Biochemist: This site on the phosphocarrier protein HPr mixes greasy helical surface with charged side chains of both signs. How can a nanobody cover the one while pairing with the other?

The target is: MDSSTLVGMVVEHAETTQAKRSITVPCRLGMHLRVAALVVTMARNFQSDIQLCSNRLCVSAKSMLGMLELAAVRGKRLSLVARGADADRAVQVIADLFESKDVLCKGELTDEEVVDGHA

The starting nanobody is: QVKLEESGGGLVQAGGSLRLSCAASGRTAGIIRVGWFRQTPGKERELVAAIDILDGSTHYADSVKGRFTISRDNAKSTVYLQMNSLKPEDTAVYYCAAKEVKSGWDYWGPGTQVTVSS

Predicted structure:
Amino acid sequence: MDSSTLVGMVVEHAETTQAKRSITVPCRLGMHLRVAALVVTMARNFQSDIQLCSNRLCVSAKSMLGMLELAAVRGKRLSLVARGADADRAVQVIADLFESKDVLCKGELTDEEVVDGHA
Amino acid sequence: QVKLEESGGGLVQAGGSLRLSCAASGRTAGIIRVGWFRQTPGKERELVAAIDILDGSTHYADSVKGRFTISRDNAKSTVYLQMNSLKPEDTAVYYCAAKEVKSGWDYWGPGTQVTVSS
């Protein structure tokens, strides 16, 4: 399908952005229910399609069931991919979430419990 | 970027109640916490209450526990502070503030005066 066949192809190409970043699961108990719920809640703030991929398995970061199916353990590297108008921002925010154990893994730390420092 | 605007301040007698509102607009998708701070002249701003946008958990300063309730409107980008059993010590300028995952409290409203008379 070429652009000349679709006079509206200009619309087809508008605001198509893809962003990708590697992240690592930081939480001691892995991608369990609470961690997945936080990621899903954050991801749903964005219009872009957002995926987390483990080797051949890719799931939507907006799907609770999908996130749990990853079964990602602590230290697992995942590919974070977003496509859409806000893809760059989505990847940045979600990667930052995965880098912030005190936010994402709240309640798991037993020896050196970290609470949001200003709450 | 992110703009915060408070409303609902005013003058009230001790024992009374007020409800403050904080409306957020702009690029709000990255906000993870919203809080209310207060400041009296000559003192540092103090955190009064905070709500986590992701899981709904709340935090309160000891001086307001049981009297103040922070809440959020799911349909709107608005956070509320219900202030009951007000005391003259609660007199201050109240500020709404917000933070993103890897930041401090970077976004602030202009503040609203609350005055509690005896």

Structural biologist: All the structures and effects here come from computation, not experiment. Numbering is sequential along each chain, with no antibody scheme. In the binder's CDR1, A29 lies against target N45 and F46, its backbone hydrogen bonding to N45, while I32 rests on V103. In CDR2, L54 covers target T41 and M42, D52 and D55 form salt bridges with K106, D55 also pairs with R34, and S57 hydrogen bonds to K106. In CDR3, E100 pairs with target R89, V101 and K102 lean on D96, and K102 pairs with E99.

Biochemist: What does L54→S do in the binder's CDR2?

Structural biologist: It is predicted to weaken binding. Serine touches target L38 but gives up T41 and M42. Binder I32 and V101 gain contacts with M42 and L97, which apparently cannot replace leucine's nonpolar cover.

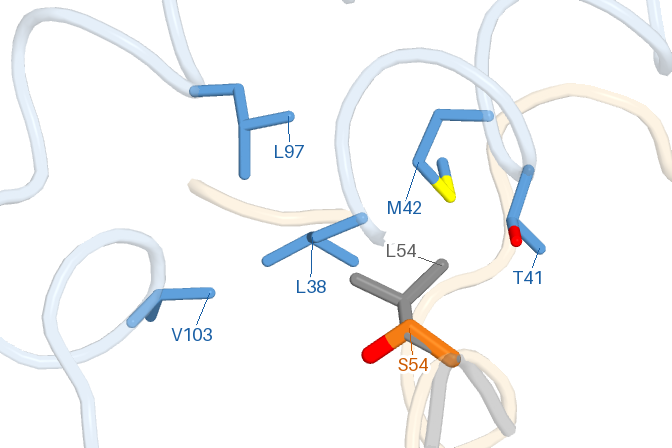
L54→S near target L38, T41 and M42, with the old side chain gray, the new one orange and target residues blue. Only one of the repeated predictions is pictured each time, with dashes for its possible hydrogen bonds; only those that persist from model to model count as bonds in the text.

Biochemist: And W105→Y in CDR3?

Structural biologist: Predicted binding is essentially unchanged. Neither ring makes a lasting contact with the target, and tryptophan stays.

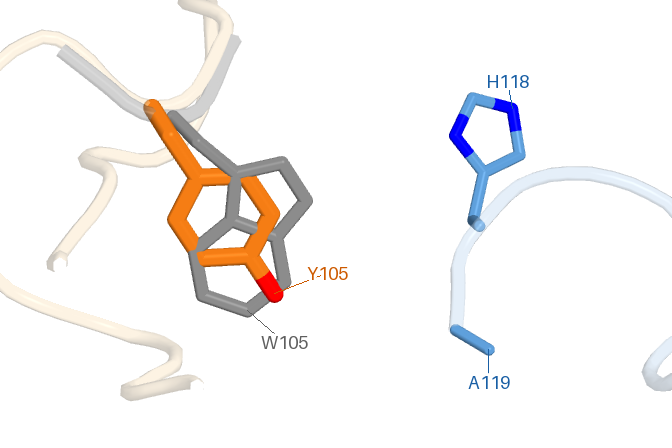
W105→Y with target H118 and A119.

Biochemist: What about L54→F?

Structural biologist: That is predicted to impair binding. Phenylalanine keeps target T41 and M42 and adds L38, so lost contact is not the explanation. A flat ring may fit this helix face less comfortably.

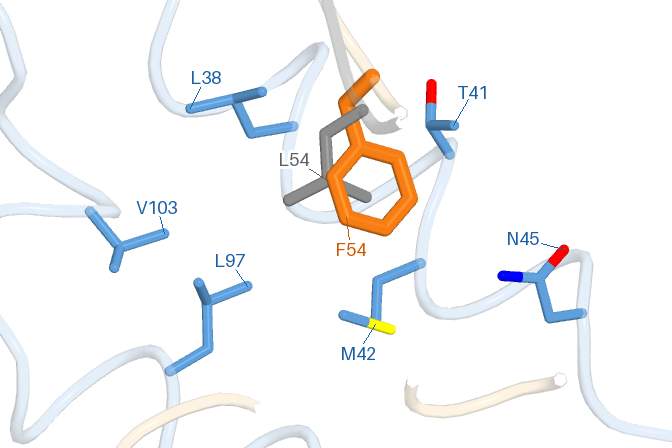
L54→F beside target L38, T41 and M42.

Biochemist: How does S57→D fare in CDR2?

Structural biologist: It is predicted to strengthen binding. The hydrogen bond to target K106 becomes a salt bridge, and adding a carboxylate beside binder D52 and D55 probably complements the lysine better than a neutral hydroxyl does. This becomes the best design so far, and the next variant builds on it.

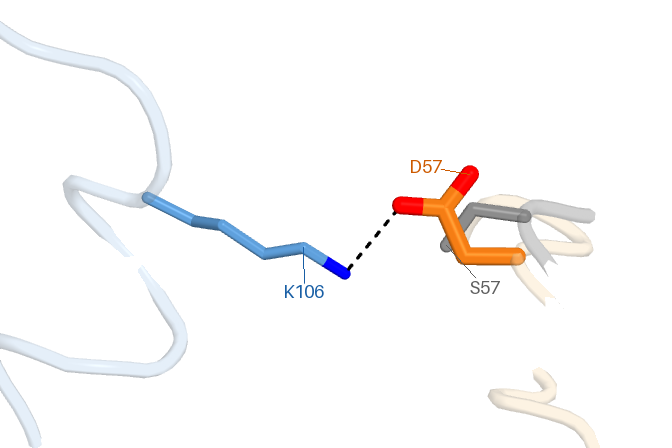
S57→D with target K106.

Biochemist: What happens with G30→Y + D55→Y + E100→D + V101→K, across all the CDRs?

Structural biologist: The combination is predicted to impair binding severely, and no reliable complex emerges. It removes the acid that paired with target R34 and K106, shortens the one facing R89, puts a ring where glycine grazed M42, R89 and V93, and charges the valine beside D96. Any of these could contribute.

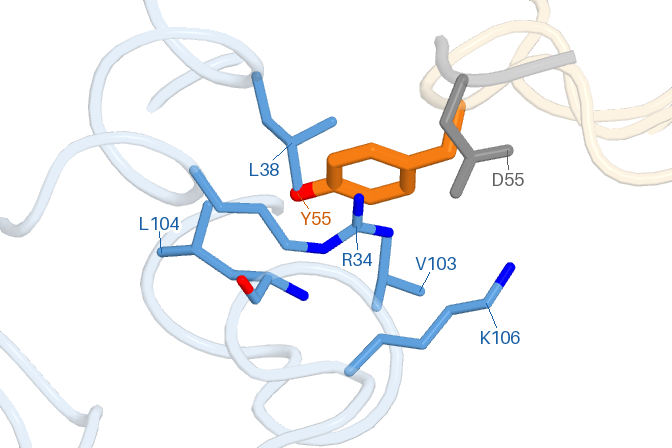
D55→Y overlaid on the earlier design's pose, near target R34, L38 and K106.

Biochemist: And the isomer swap L54→I?

Structural biologist: It is predicted to weaken binding. Isoleucine reaches target L38 as well as T41 and M42, so the contacts alone don't account for it. Taken with serine and phenylalanine, it suggests that leucine's particular shape matters along with its greasiness.

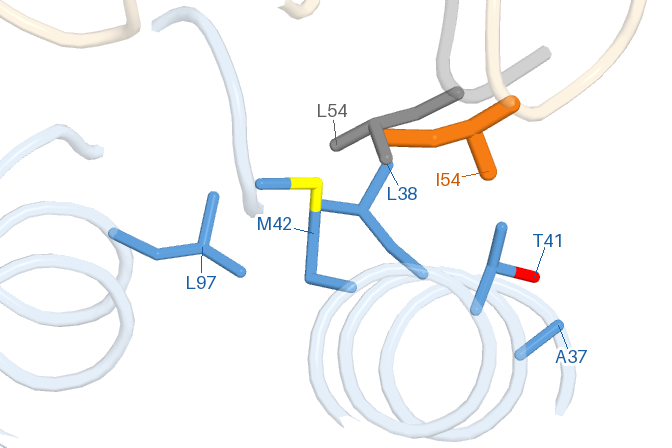
L54→I among target L38, T41 and M42.

Biochemist: What of A29→H + G30→E + I32→Y in CDR1, together with L54→F?

Structural biologist: This variant is predicted to weaken binding greatly. Binder E30 gains a salt bridge to target R89, Y32 rests on V103, and V101 picks up L97 and V103. However, H29 loses F46 and the backbone hydrogen bond to N45, and F54 leaves T41. L54→F is unfavorable alone, but its share here is unknown.

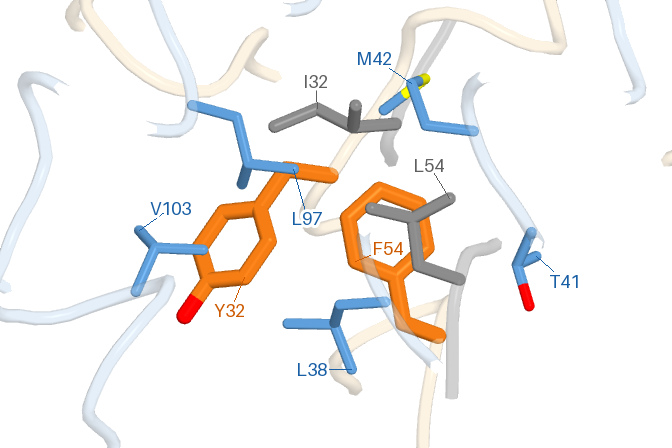
L54→F and I32→Y with target L38, T41, M42 and V103.

Biochemist: What does E100→H do in CDR3?

Structural biologist: It is predicted to impair binding. Glutamate forms a salt bridge with target R89, whereas histidine only brushes it. A mostly neutral ring is presumably a poor partner for arginine.

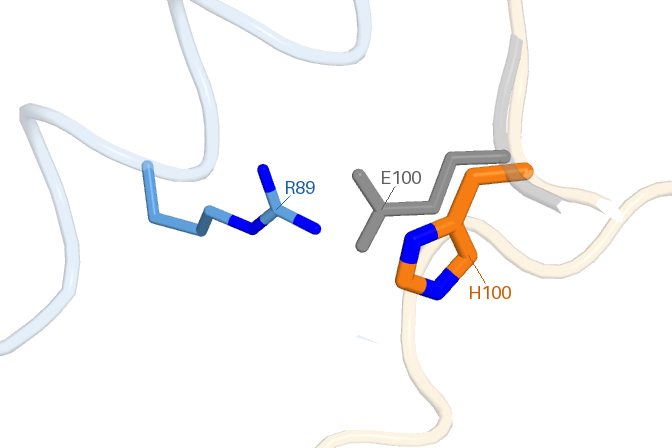
E100→H facing target R89.

Biochemist: And D57→H in CDR2?

Structural biologist: This substitution is predicted to weaken binding. The salt bridge to target K106 dwindles to a glancing contact. Aspartate outperforms both serine and histidine here, which points to its negative charge.

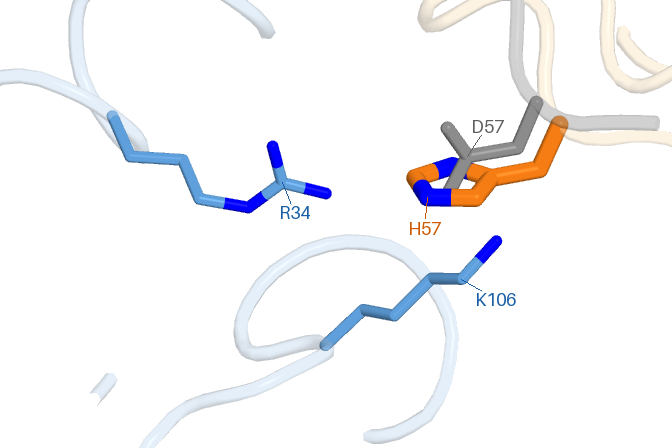
D57→H near target R34 and K106.

Biochemist: How about I32→Y by itself?

Structural biologist: Predicted binding stays about level. Isoleucine only skims target M42 and V103 in the best design so far. Tyrosine settles against V103, and binder V101 gains L97, but this brings no clear benefit, so isoleucine stays.

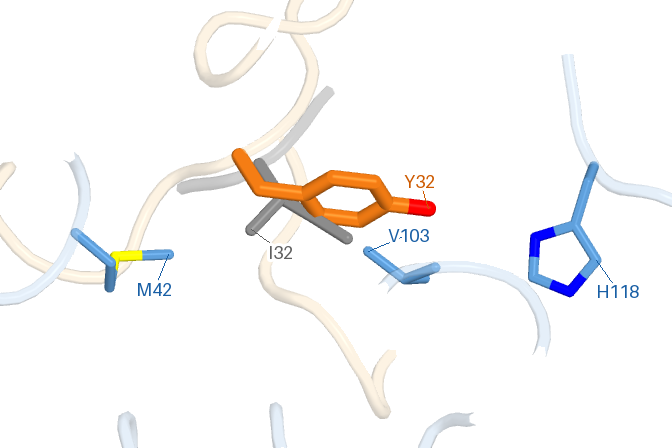
I32→Y with target M42 and V103.

Biochemist: What about R27→K + A29→L + I32→L in CDR1, with D57→L?

Structural biologist: Together they are predicted to impair binding sharply, leaving no trustworthy pose. Lysine retains the positive charge that sat near target R89, L29 adds bulk where alanine met N45 and F46, and L57 cannot pair with K106. Their effects can't be separated.

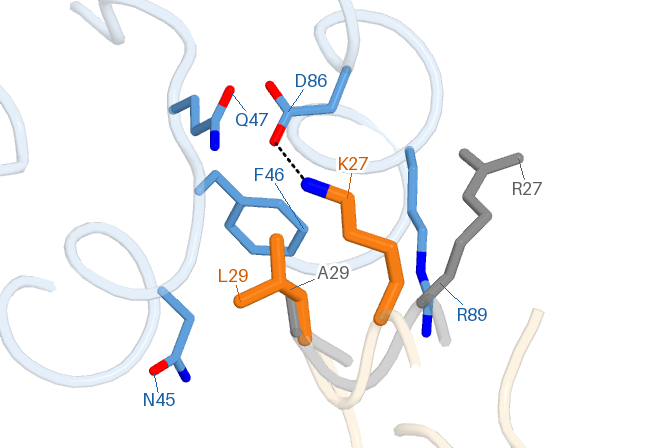
A29→L and R27→K with target N45, F46 and R89.

Biochemist: And R27→Y + I32→V + L54→Y + D57→K?

Structural biologist: That set is predicted to weaken binding drastically, and its placement on the target is uncertain. Binder K57 puts a positive charge where an acid paired with target K106, and Y54 replaces the leucine over T41 and M42. Both are plausible causes, though neither is isolated.

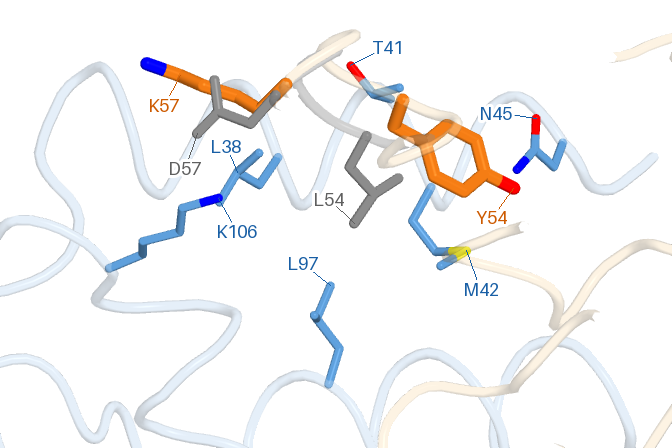
L54→Y and D57→K overlaid on the earlier design's pose, near target T41, M42 and K106.

Biochemist: What comes of R27→D + A29→Y + I32→S + L54→V?

Structural biologist: The variant is predicted to impair binding greatly. Binder D27 turns a like-charge encounter with target R89 into a salt bridge, and Y29 preserves the N45 and F46 contacts. But the nanobody shifts, S32 loses touch with the target, V54 trades T41 for L38, and V101 leaves D96. A new salt bridge does not guarantee a better interface.

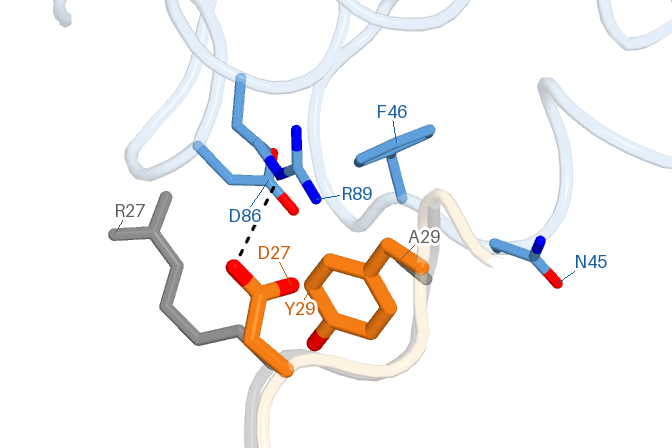
A29→Y and R27→D with target N45, F46 and R89.

Biochemist: What about the conservative set I32→V + D52→E + D57→E + K102→R?

Structural biologist: It is predicted to weaken binding. Binder R102 forms salt bridges with both target D96 and E99, and E57 still pairs with K106. Yet E52 loses its bridge to K106, and V32 only grazes M42. Side-chain length may matter at 52 even when charge is preserved.

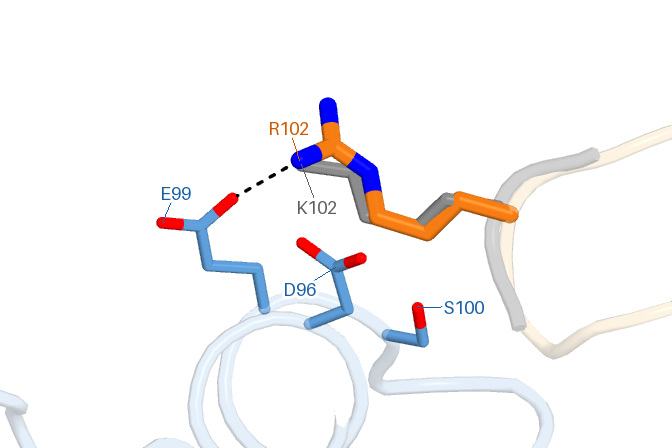
K102→R with target D96, E99 and S100.

Biochemist: And V34→M + D52→E + E100→H + G104→S?

Structural biologist: This combination is predicted to impair binding. Binder positions 34 and 104 have no stable target contact before or after. The bridges from 52 to target K106 and from 100 to R89 fade, and A29 loses its hydrogen bond to N45. E100→H, unfavorable alone, probably contributes.

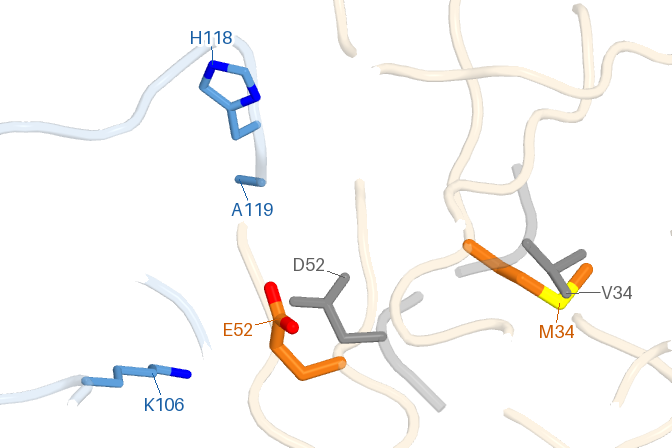
D52→E and V34→M with target K106, H118 and A119.

Biochemist: How does A29→W + G30→I + D57→E + E100→W fare?

Structural biologist: It is predicted to weaken binding severely, with no dependable binding geometry. Larger side chains might crowd CDR1 against target N45, F46 and V93, and W100 removes the acidic partner of R89, but no single cause is established.

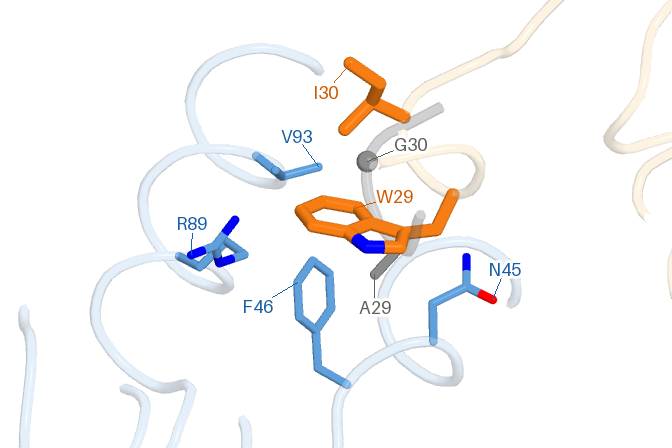
A29→W and G30→I with target N45, F46, R89 and V93.

Biochemist: What about I32→Y + I53→L + G104→R + W105→Y?

Structural biologist: This variant is predicted to improve binding and becomes the best design so far. Binder Y32 lies against target V103, L53 newly brushes T41, and V101 gains L97, while R104 and Y105 make no persistent target contact. I32→Y and W105→Y each change little alone, so the gain may come from the other substitutions or from the combination. The contacts don't settle it.

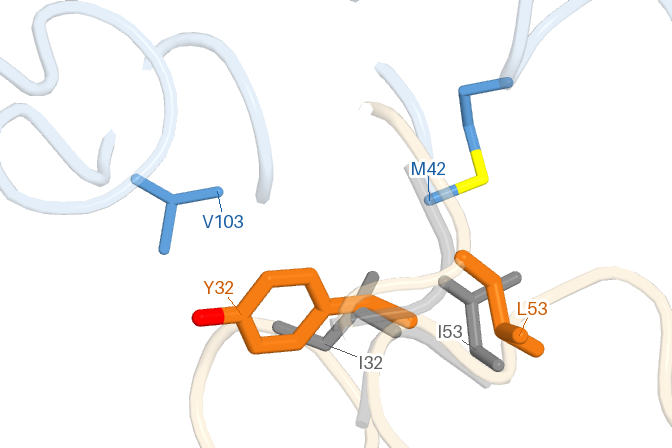
I32→Y and I53→L with target M42 and V103.

Biochemist: On that background, what does D52→W do in CDR2?

Structural biologist: It is predicted to impair binding, so aspartate stays. Tryptophan scarcely touches target K106, and its bulk apparently cannot make up for the lost salt bridge.

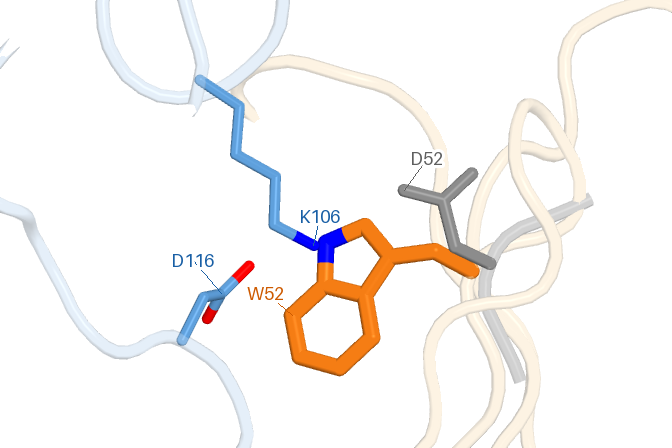
D52→W with target K106 and D116.

Biochemist: Which design comes out best overall?

Structural biologist: The one carrying I32→Y + I53→L + S57→D + G104→R + W105→Y. It is predicted to bind far better than the start, and its interface is modelled with confidence.

Its sequence is: QVKLEESGGGLVQAGGSLRLSCAASGRTAGIYRVGWFRQTPGKERELVAAIDLLDGDTHYADSVKGRFTISRDNAKSTVYLQMNSLKPEDTAVYYCAAKEVKSRYDYWGPGTQVTVSS

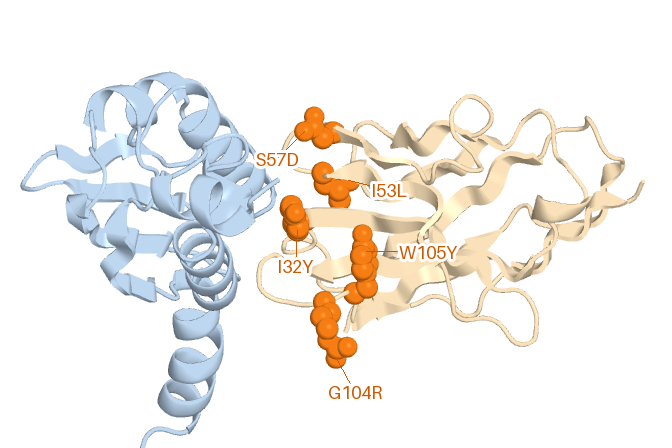
The final complex, with the target pale blue, the binder pale orange and side chains that differ from the start as orange spheres.

Biochemist: So what does this target want from a binder?

Structural biologist: The predictions favor matched charges around well-fitted nonpolar contacts. Target K106 draws aspartates at binder 52, 55 and 57, with D55 also serving R34. Target R89 favors glutamate at binder 100, and D96 and E99 accommodate lysine at 102. Leucine at binder 54 suits target T41 and M42 better than serine, phenylalanine or isoleucine. Binder Y32 and V101 cover target V103, with V101 also on L97, while A29 holds N45 and F46, though the case for keeping it small rests only on combined substitutions.

The predictions argue against replacing the acids at 52, 57 or 100 with rings, reshaping L54, or changing several interface anchors at once, even when that creates a new contact.